Mutating a nanobody against a KTSC domain protein

The target was a KTSC domain-containing protein from Bacteroidota: MNFKIDNRTYEIIRATDVDRDGIGIELWDRDNQKLILEIFRHDDKKKLMFSCDKGELPLEVVERFLREFEERVGRKFQEDNWED

The starting binder was a 126-residue nanobody, numbered sequentially along its chain: QVQLQESGGGLVAAGGSLRLSCAASGNISSFNLLGWYRQAPGKERELVASIYGEGLTLYADSVKGRFTISRDNAKNTVYLAMASLKPEDTAVYYCAATRRLVSASSAPKESAYDYWGQGTQVTVSS

Backbone model:
């Protein structure tokens, strides 16, 4: 999904990674083709990790990003046939 | 099984333009990540451009502003428009694709792609 705020176009994508076991949500600056924010759910390590490449964003952008994370990824780690 | 076939390569003078095409035997709309790679003689194969879904594009720094990747789902084809060509752009160009839901940031990693074309030669004369 993409959206525009203050004449900047952002895109939020849900994606896996070839080197990490899990799934994440990413915020891209579509105009500059740069990854700005990521939340990655490491299902093997049972950790949620946030990363950021830039200092400032409009708060509305961050709020949308967090909503998309909750709706499209979620906090529940996926099990690999392990039992507790 | 999906087959990818590149076309549109050839010899062109420096400063010139070419458009590469990559035709897919299957439904291209099902691919999550599509890319163009190139390999010059004696060099490692490198990402030139990628397109994630319908519009998130990434480019190698060496081609930004000169090359444009696009996809046409109706024609089952991905394109690389190349302008202001330089002798350094001389290489075999490969089309690559995957249906896997991998990140656009994985585009420079060859392991992100399940299907590869056989390549088309682009030669830029000085």
């Amino acid at each position: 999904m993409n959206f525009k705020i203050d004449n900047r176009t952002y895109e939020i994508i849900r994606a896996t990674d070839v080197d990490r076991d899990g799934i994440g949500i990413e915020l891209w600056d579509r105009d500059n083709q740069k990854l700005i924010l990521e939340i990655f759910r490491h299902d093997d390590k049972k950790k949620l990790m946030f990363s950021c490449d830039k200092g400032e964003l409009p708060l509305e952008v961050v709020e949308r990003f967090l909503r998309e994370f909750e709706e499209r990824v979620g906090r529940k780690f996926q099990e690999d046939n392990w039992e507790d | 099984q999906v087959q990818l076939q590149e076309s549109g390569g050839g010899l062109v003078a420096a400063g010139g333009s070419l458009r590469l095409s990559c035709a897919a035997s299957g439904n291209i709309s099902s691919f999550n990540l599509l890319g163009w790679y190139r390999q010059a003689p004696g060099k490692e194969r490198e990402l030139v451009a990628s397109i994630y879904g319908e519009g998130l594009t990434l480019y190698a720094d060496s081609v930004k502003g000169r090359f444009t990747i696009s996809r046409d789902n109706a024609k089952n084809t991905v394109y690389l428009a190349m302008a202001s060509l330089k002798p350094e752009d001389t290489a075999v160009y490969y089309c690559a694709a995957t249906r896997r839901l991998v990140s656009a940031s994985s585009a420079p990693k060859e392991s992100a792609y399940d299907y590869w074309g056989q390549g088309t030669q682009v030669t830029v004369s000085s």

The target site spanned strand residues E11, I13 to T16, E26, W28, Q33 and L35, helical R30 and N32, and an acidic loop, D17 to D19. The nanobody's CDR2 lay against I13, W28, R30 and Q33, while CDR3 paired its backbone with T16 and reached E26, W28 and the loop.

Every structure and binding outcome here was computed, not measured. Each step was compared with the reference, the best design up to then, initially the starting nanobody. Mutations below are always in the nanobody.

Step 1, G55N with S103E, was disfavored by the calculation. G55 in CDR2 had hydrogen bonded through its backbone to target R30, and S103 in CDR3 to T16 and E26. The variant could not be placed reliably. A glutamate beside E26 may have been repelled, but neither mutation was tested alone.

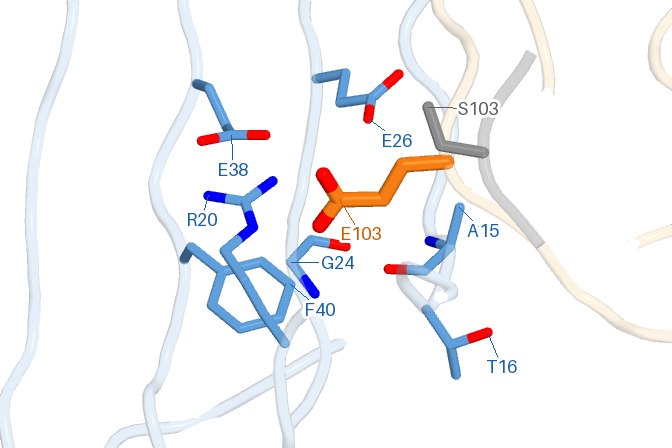
S103E overlaid on the earlier pose near target T16 and E26, with the old side chain gray, the new one orange and target residues blue. The close-ups each come from a single predicted structure, whose polar contacts are dashed; a bond that most other predictions lack is treated as absent in the text.

Step 2 made R100V in CDR3, and the calculation disfavored it. The arginine had only grazed target V18, so its contacts did not explain why the valine variant lacked a dependable pose.

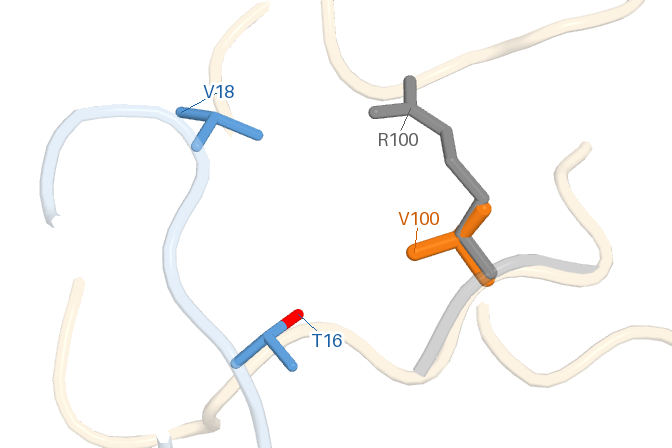
R100V overlaid on the earlier pose near target T16 and V18.

Y52E, in step 3, was disfavored. This CDR2 tyrosine had rested on target I13 and hydrogen bonded to the R14 backbone. With glutamate the binding mode was uncertain, plausibly because a charged group made poor cover for isoleucine.

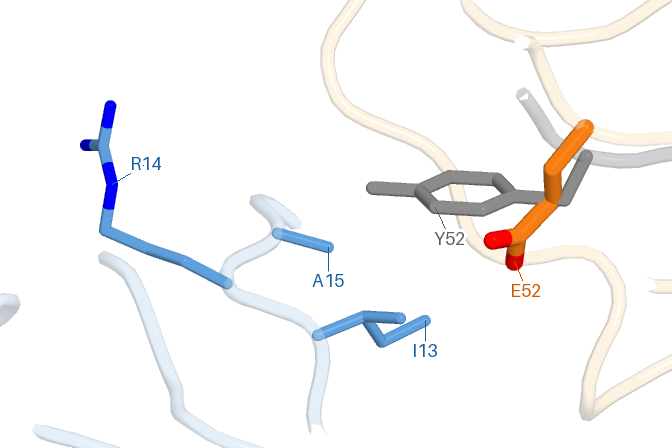
Y52E overlaid on the earlier pose near target I13, R14 and A15.

Step 4 combined L58F, L101Q and S105H, and the calculation had no real preference. L58 had touched target W28 and Q33, L101 had contacted R14 and bonded to T16, and S105 had leaned on W28. No trustworthy pose showed what replaced these contacts.

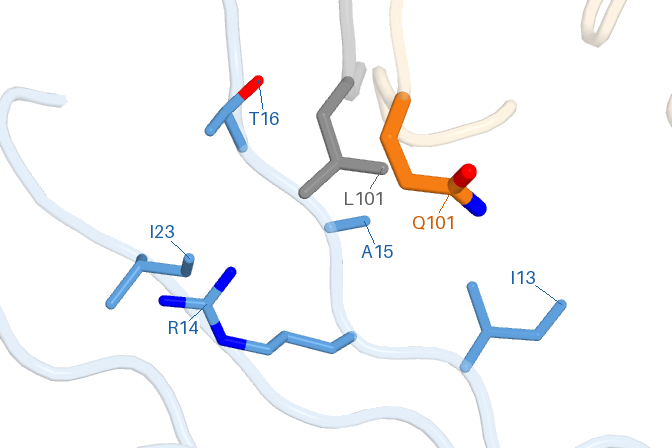
L101Q near target R14, A15 and T16.

L56Y, L101H and S103K together were disfavored in step 5. They changed a leucine lying on target W28 and the CDR3 stretch paired with T16, leaving the placement unresolved. Lysine might have complemented E26, so crowding at 103 was one possibility, though any of the three could have been responsible.

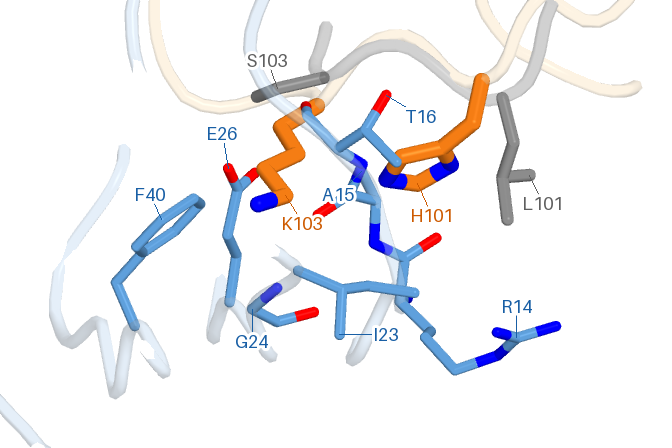
S103K and L101H overlaid on the earlier pose near target R14, T16 and E26.

Step 6 tried A112Y, which the calculation disfavored. The CDR3 alanine had just brushed target V18, and the variant gave no convincing complex. The ring may have been too large there.

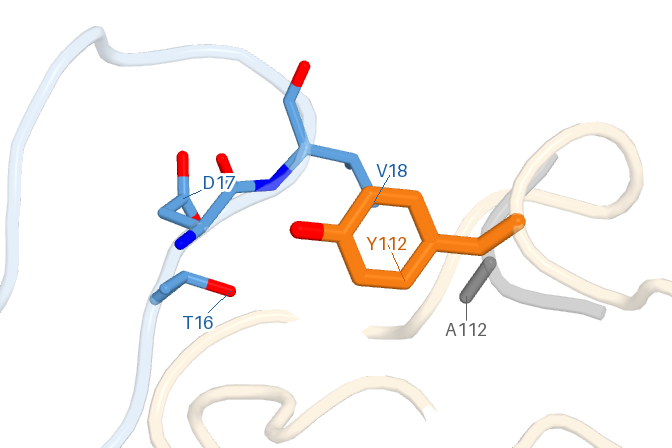
A112Y overlaid on the earlier pose near target T16, D17 and V18.

In step 7, A104Y was disfavored. The CDR3 alanine had sat directly against target W28, and with tyrosine no pose could be trusted. The space beside the indole probably suited a methyl group better than a ring.

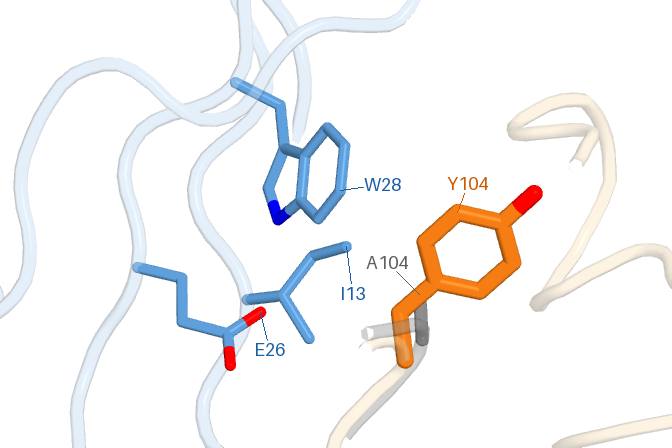
A104Y near target I13, E26 and W28.

Step 8 paired G55L with S106N and was strongly favored by the calculation. Leucine traded the glycine's backbone bond to target R30 for side-chain packing on that residue. S106 had simply touched V18, whereas asparagine also lay against D17 and hydrogen bonded to both D17 and the V18 backbone. An amide can donate hydrogen bonds without adding negative charge, which likely suited this acidic loop. Nanobody Y52 lost its bond to R14. The credit could not be divided, and both mutations entered the reference.

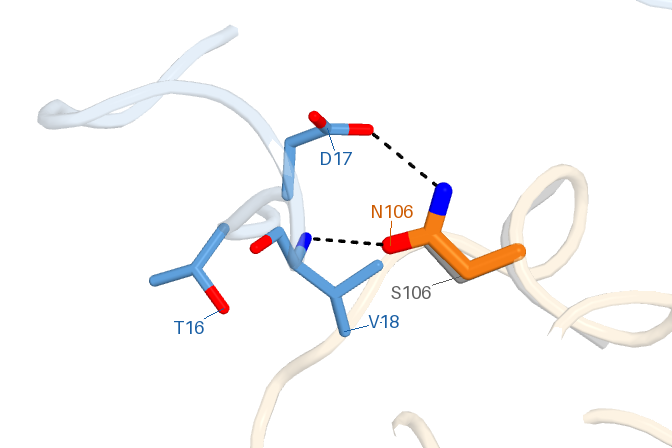
S106N near target T16, D17 and V18.

L58I, V102I and S105G, in step 9, were strongly disfavored. I58 still met target W28 and I102 pressed closer on V18, but G105 almost lost touch with W28. Nanobody L101 gave up its R14 contact and a bond to T16, a backbone bond to Q33 moved from T57 to Y59, and Y52 regained its R14 bond. CDR3 may have loosened, although these mixed changes did not clearly explain so large a drop.

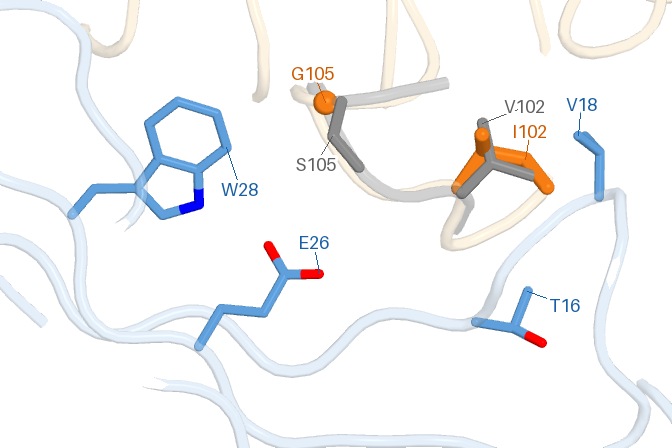
V102I and S105G near target T16, V18, E26 and W28.

Step 10 introduced S103G, P108S and D114Q in CDR3, and the calculation favored them. Glycine kept the backbone pairing with target T16 but lost serine's bond to E26. The A104 backbone and S105 bonded to E26 instead, and K109 added a salt bridge to D17. Packing was lost between L101 and R14, S105 and W28, and N106 and V18. Removing the side chain at 103 may have let the loop settle differently. Positions 108 and 114 had no lasting target contact before or after, but could have acted indirectly. All three were carried forward.

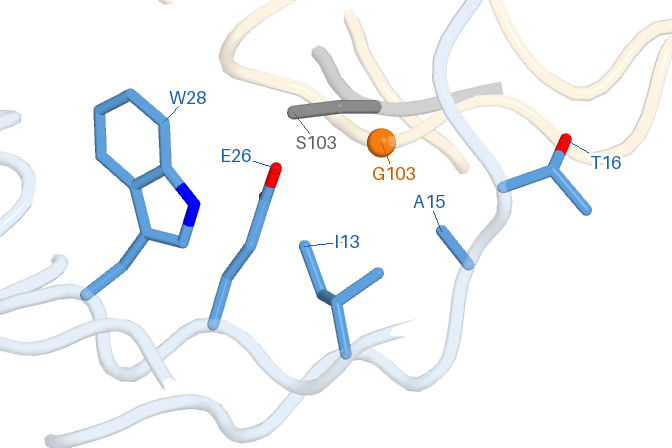
S103G near target T16, E26 and W28.

N106Y alone was strongly disfavored in step 11. The asparagine had bonded to target D17 and the V18 backbone, and with tyrosine the complex was no longer well defined. A bulky ring presumably could not reproduce those close polar contacts.

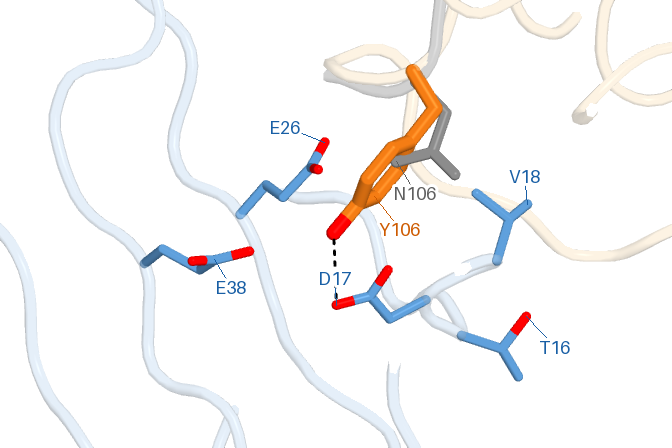
N106Y near target T16, D17 and V18.

Step 12, T57W in CDR2, made little difference to the calculation. Tryptophan lost threonine's side-chain bond to target Q33 but kept the backbone one. Nanobody L55 shifted its packing from R30 to E11 while gaining a backbone bond to R30, and V102 closed on T16. Gains and losses apparently balanced, and the reference kept threonine.

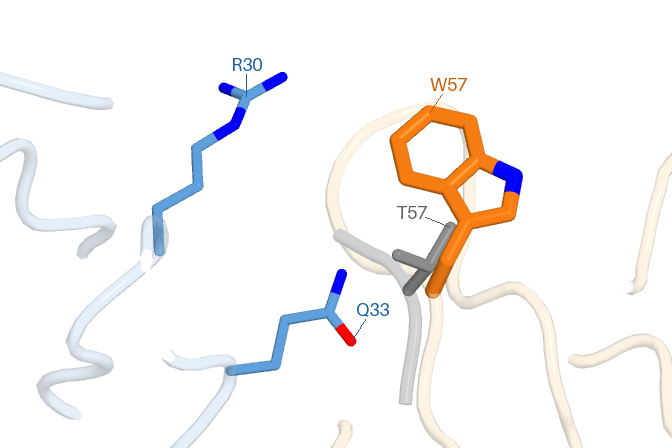
T57W near target R30 and Q33.

The calculation strongly disfavored L58F, V102I and N106Y in step 13. L58 had contacted target W28 and Q33, V102 had skimmed A15, T16 and V18, and N106 had held the acidic loop. The variant's position was uncertain. N106Y had been costly alone, so little could be inferred about the other two.

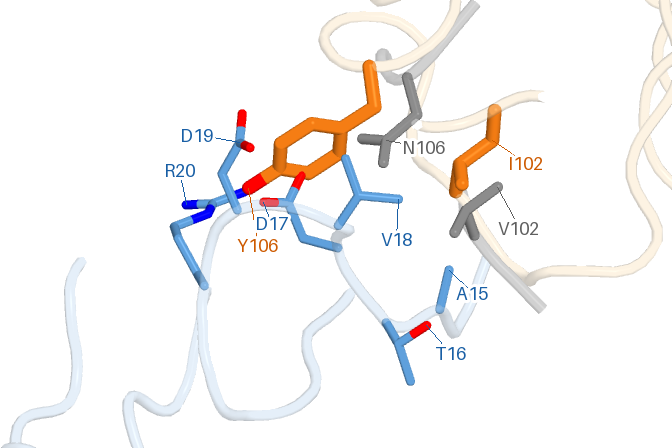
N106Y and V102I overlaid on the earlier pose near target T16, D17 and V18.

Step 14, V102T with N106D, was strongly disfavored. Threonine made the same faint contacts as valine. Aspartate kept the bond to the target's V18 backbone, but replaced the hydrogen bond to D17 with a close approach of two negative charges. That repulsion was the likeliest cause, though it was not isolated.

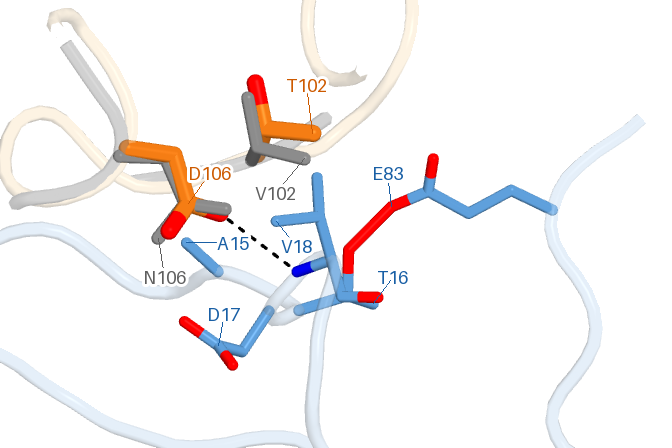
N106D and V102T near target T16, D17 and V18.

T57H, V102H and K109H came next, in step 15, and were strongly disfavored. H57 lost threonine's bonds to target Q33. H109 still touched V18 but lacked lysine's salt bridges to D17 and D19, as expected of a shorter, mostly neutral side chain. H102 gained a bond to T16, and both it and N106 packed against V18, but this apparently did not compensate.

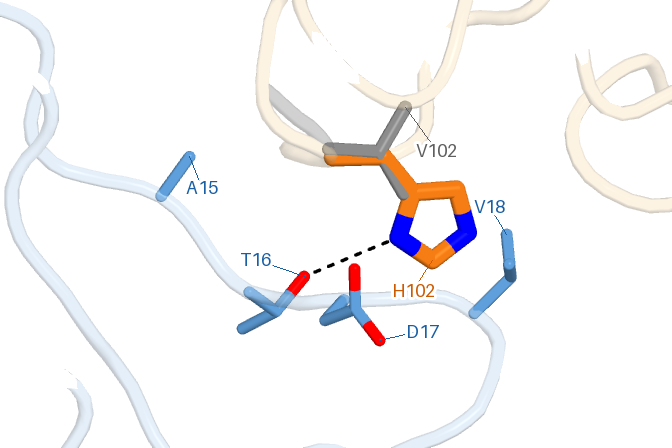
V102H near target A15, T16, D17 and V18.

Step 16 made Y59N in CDR2, and the calculation favored it. Tyrosine had only rested against target Q33, whereas asparagine hydrogen bonded to it through both backbone and side chain. Amides can donate and accept hydrogen bonds, which probably made asparagine the better partner for glutamine. This single mutation joined the reference.

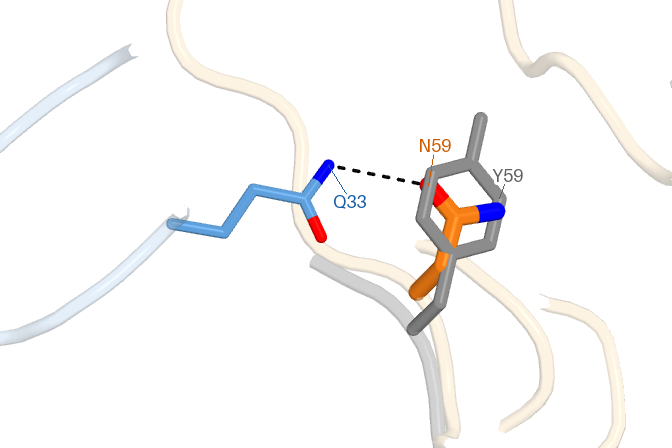
Y59N beside target Q33.

V102T with A104R was strongly disfavored in step 17. V102 had made only light contacts, while A104 had fitted against target W28 with its backbone bonded to E26. No reliable pose emerged. As with tyrosine at 104, bulk was a plausible problem, despite arginine's charge complementing E26, but V102T may have contributed.

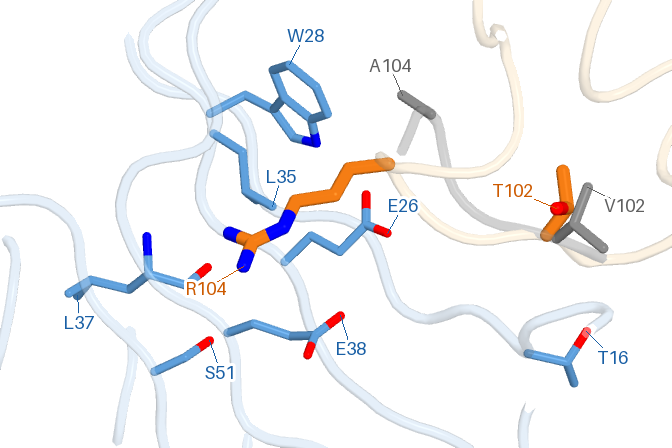
A104R and V102T overlaid on the earlier pose near target T16, E26 and W28.

In step 18, Y52W and L56I were disfavored. Tryptophan covered target I13 as tyrosine had. I56 kept W28 and gained E11 and I13 but left R30, as did nanobody L55, while A112 moved onto V18. Losing the leucine packing around R30 may have outweighed the new contacts.

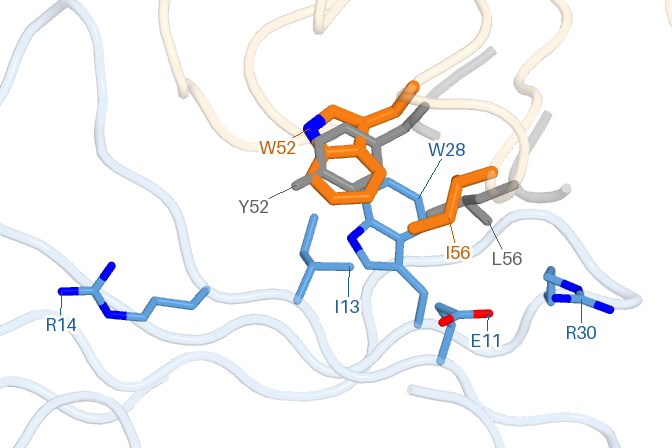
L56I and Y52W near target E11, I13, W28 and R30.

The best design overall was the one from step 16, carrying G55L, Y59N, S103G, S106N, P108S and D114Q. The calculation strongly favored it over the start and placed its interface with confidence.

Its sequence was: QVQLQESGGGLVAAGGSLRLSCAASGNISSFNLLGWYRQAPGKERELVASIYGELLTLNADSVKGRFTISRDNAKNTVYLAMASLKPEDTAVYYCAATRRLVGASNASKESAYQYWGQGTQVTVSS

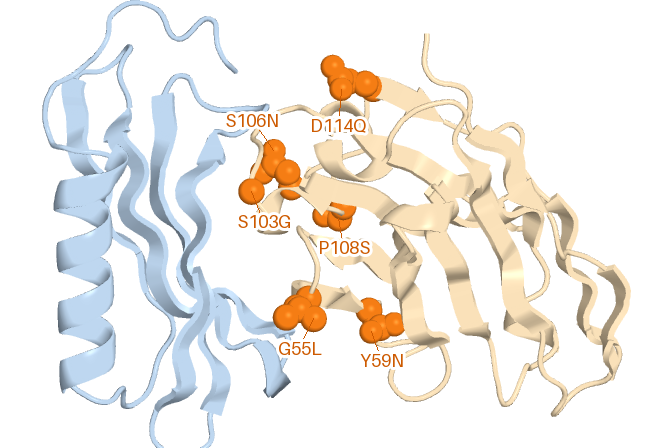
The whole final complex, with the target pale blue, the nanobody pale orange and side chains that differ from the start as orange spheres.

On the CDR2 side, the predictions favored nonpolar cover for target I13, W28 and R30, supplied by Y52 and leucines at 55, 56 and 58. Target Q33 was best served by hydrogen bonds, from an amide at 59 and the backbone at 57. In CDR3 they favored backbone pairing of 101 and 103 with T16, and small residues at 103 to 105 beside E26 and W28. The acidic loop called for a compact neutral donor at 106 and a lysine at 109 reaching D17 and D19.

The predictions argued against negative charge at 52 or 106, bulk at 104, 106 or 112, and valine in place of R100. More tentatively, since these were only tested in combinations, they also argued against long charged side chains at 103 and giving up the lysine at 109.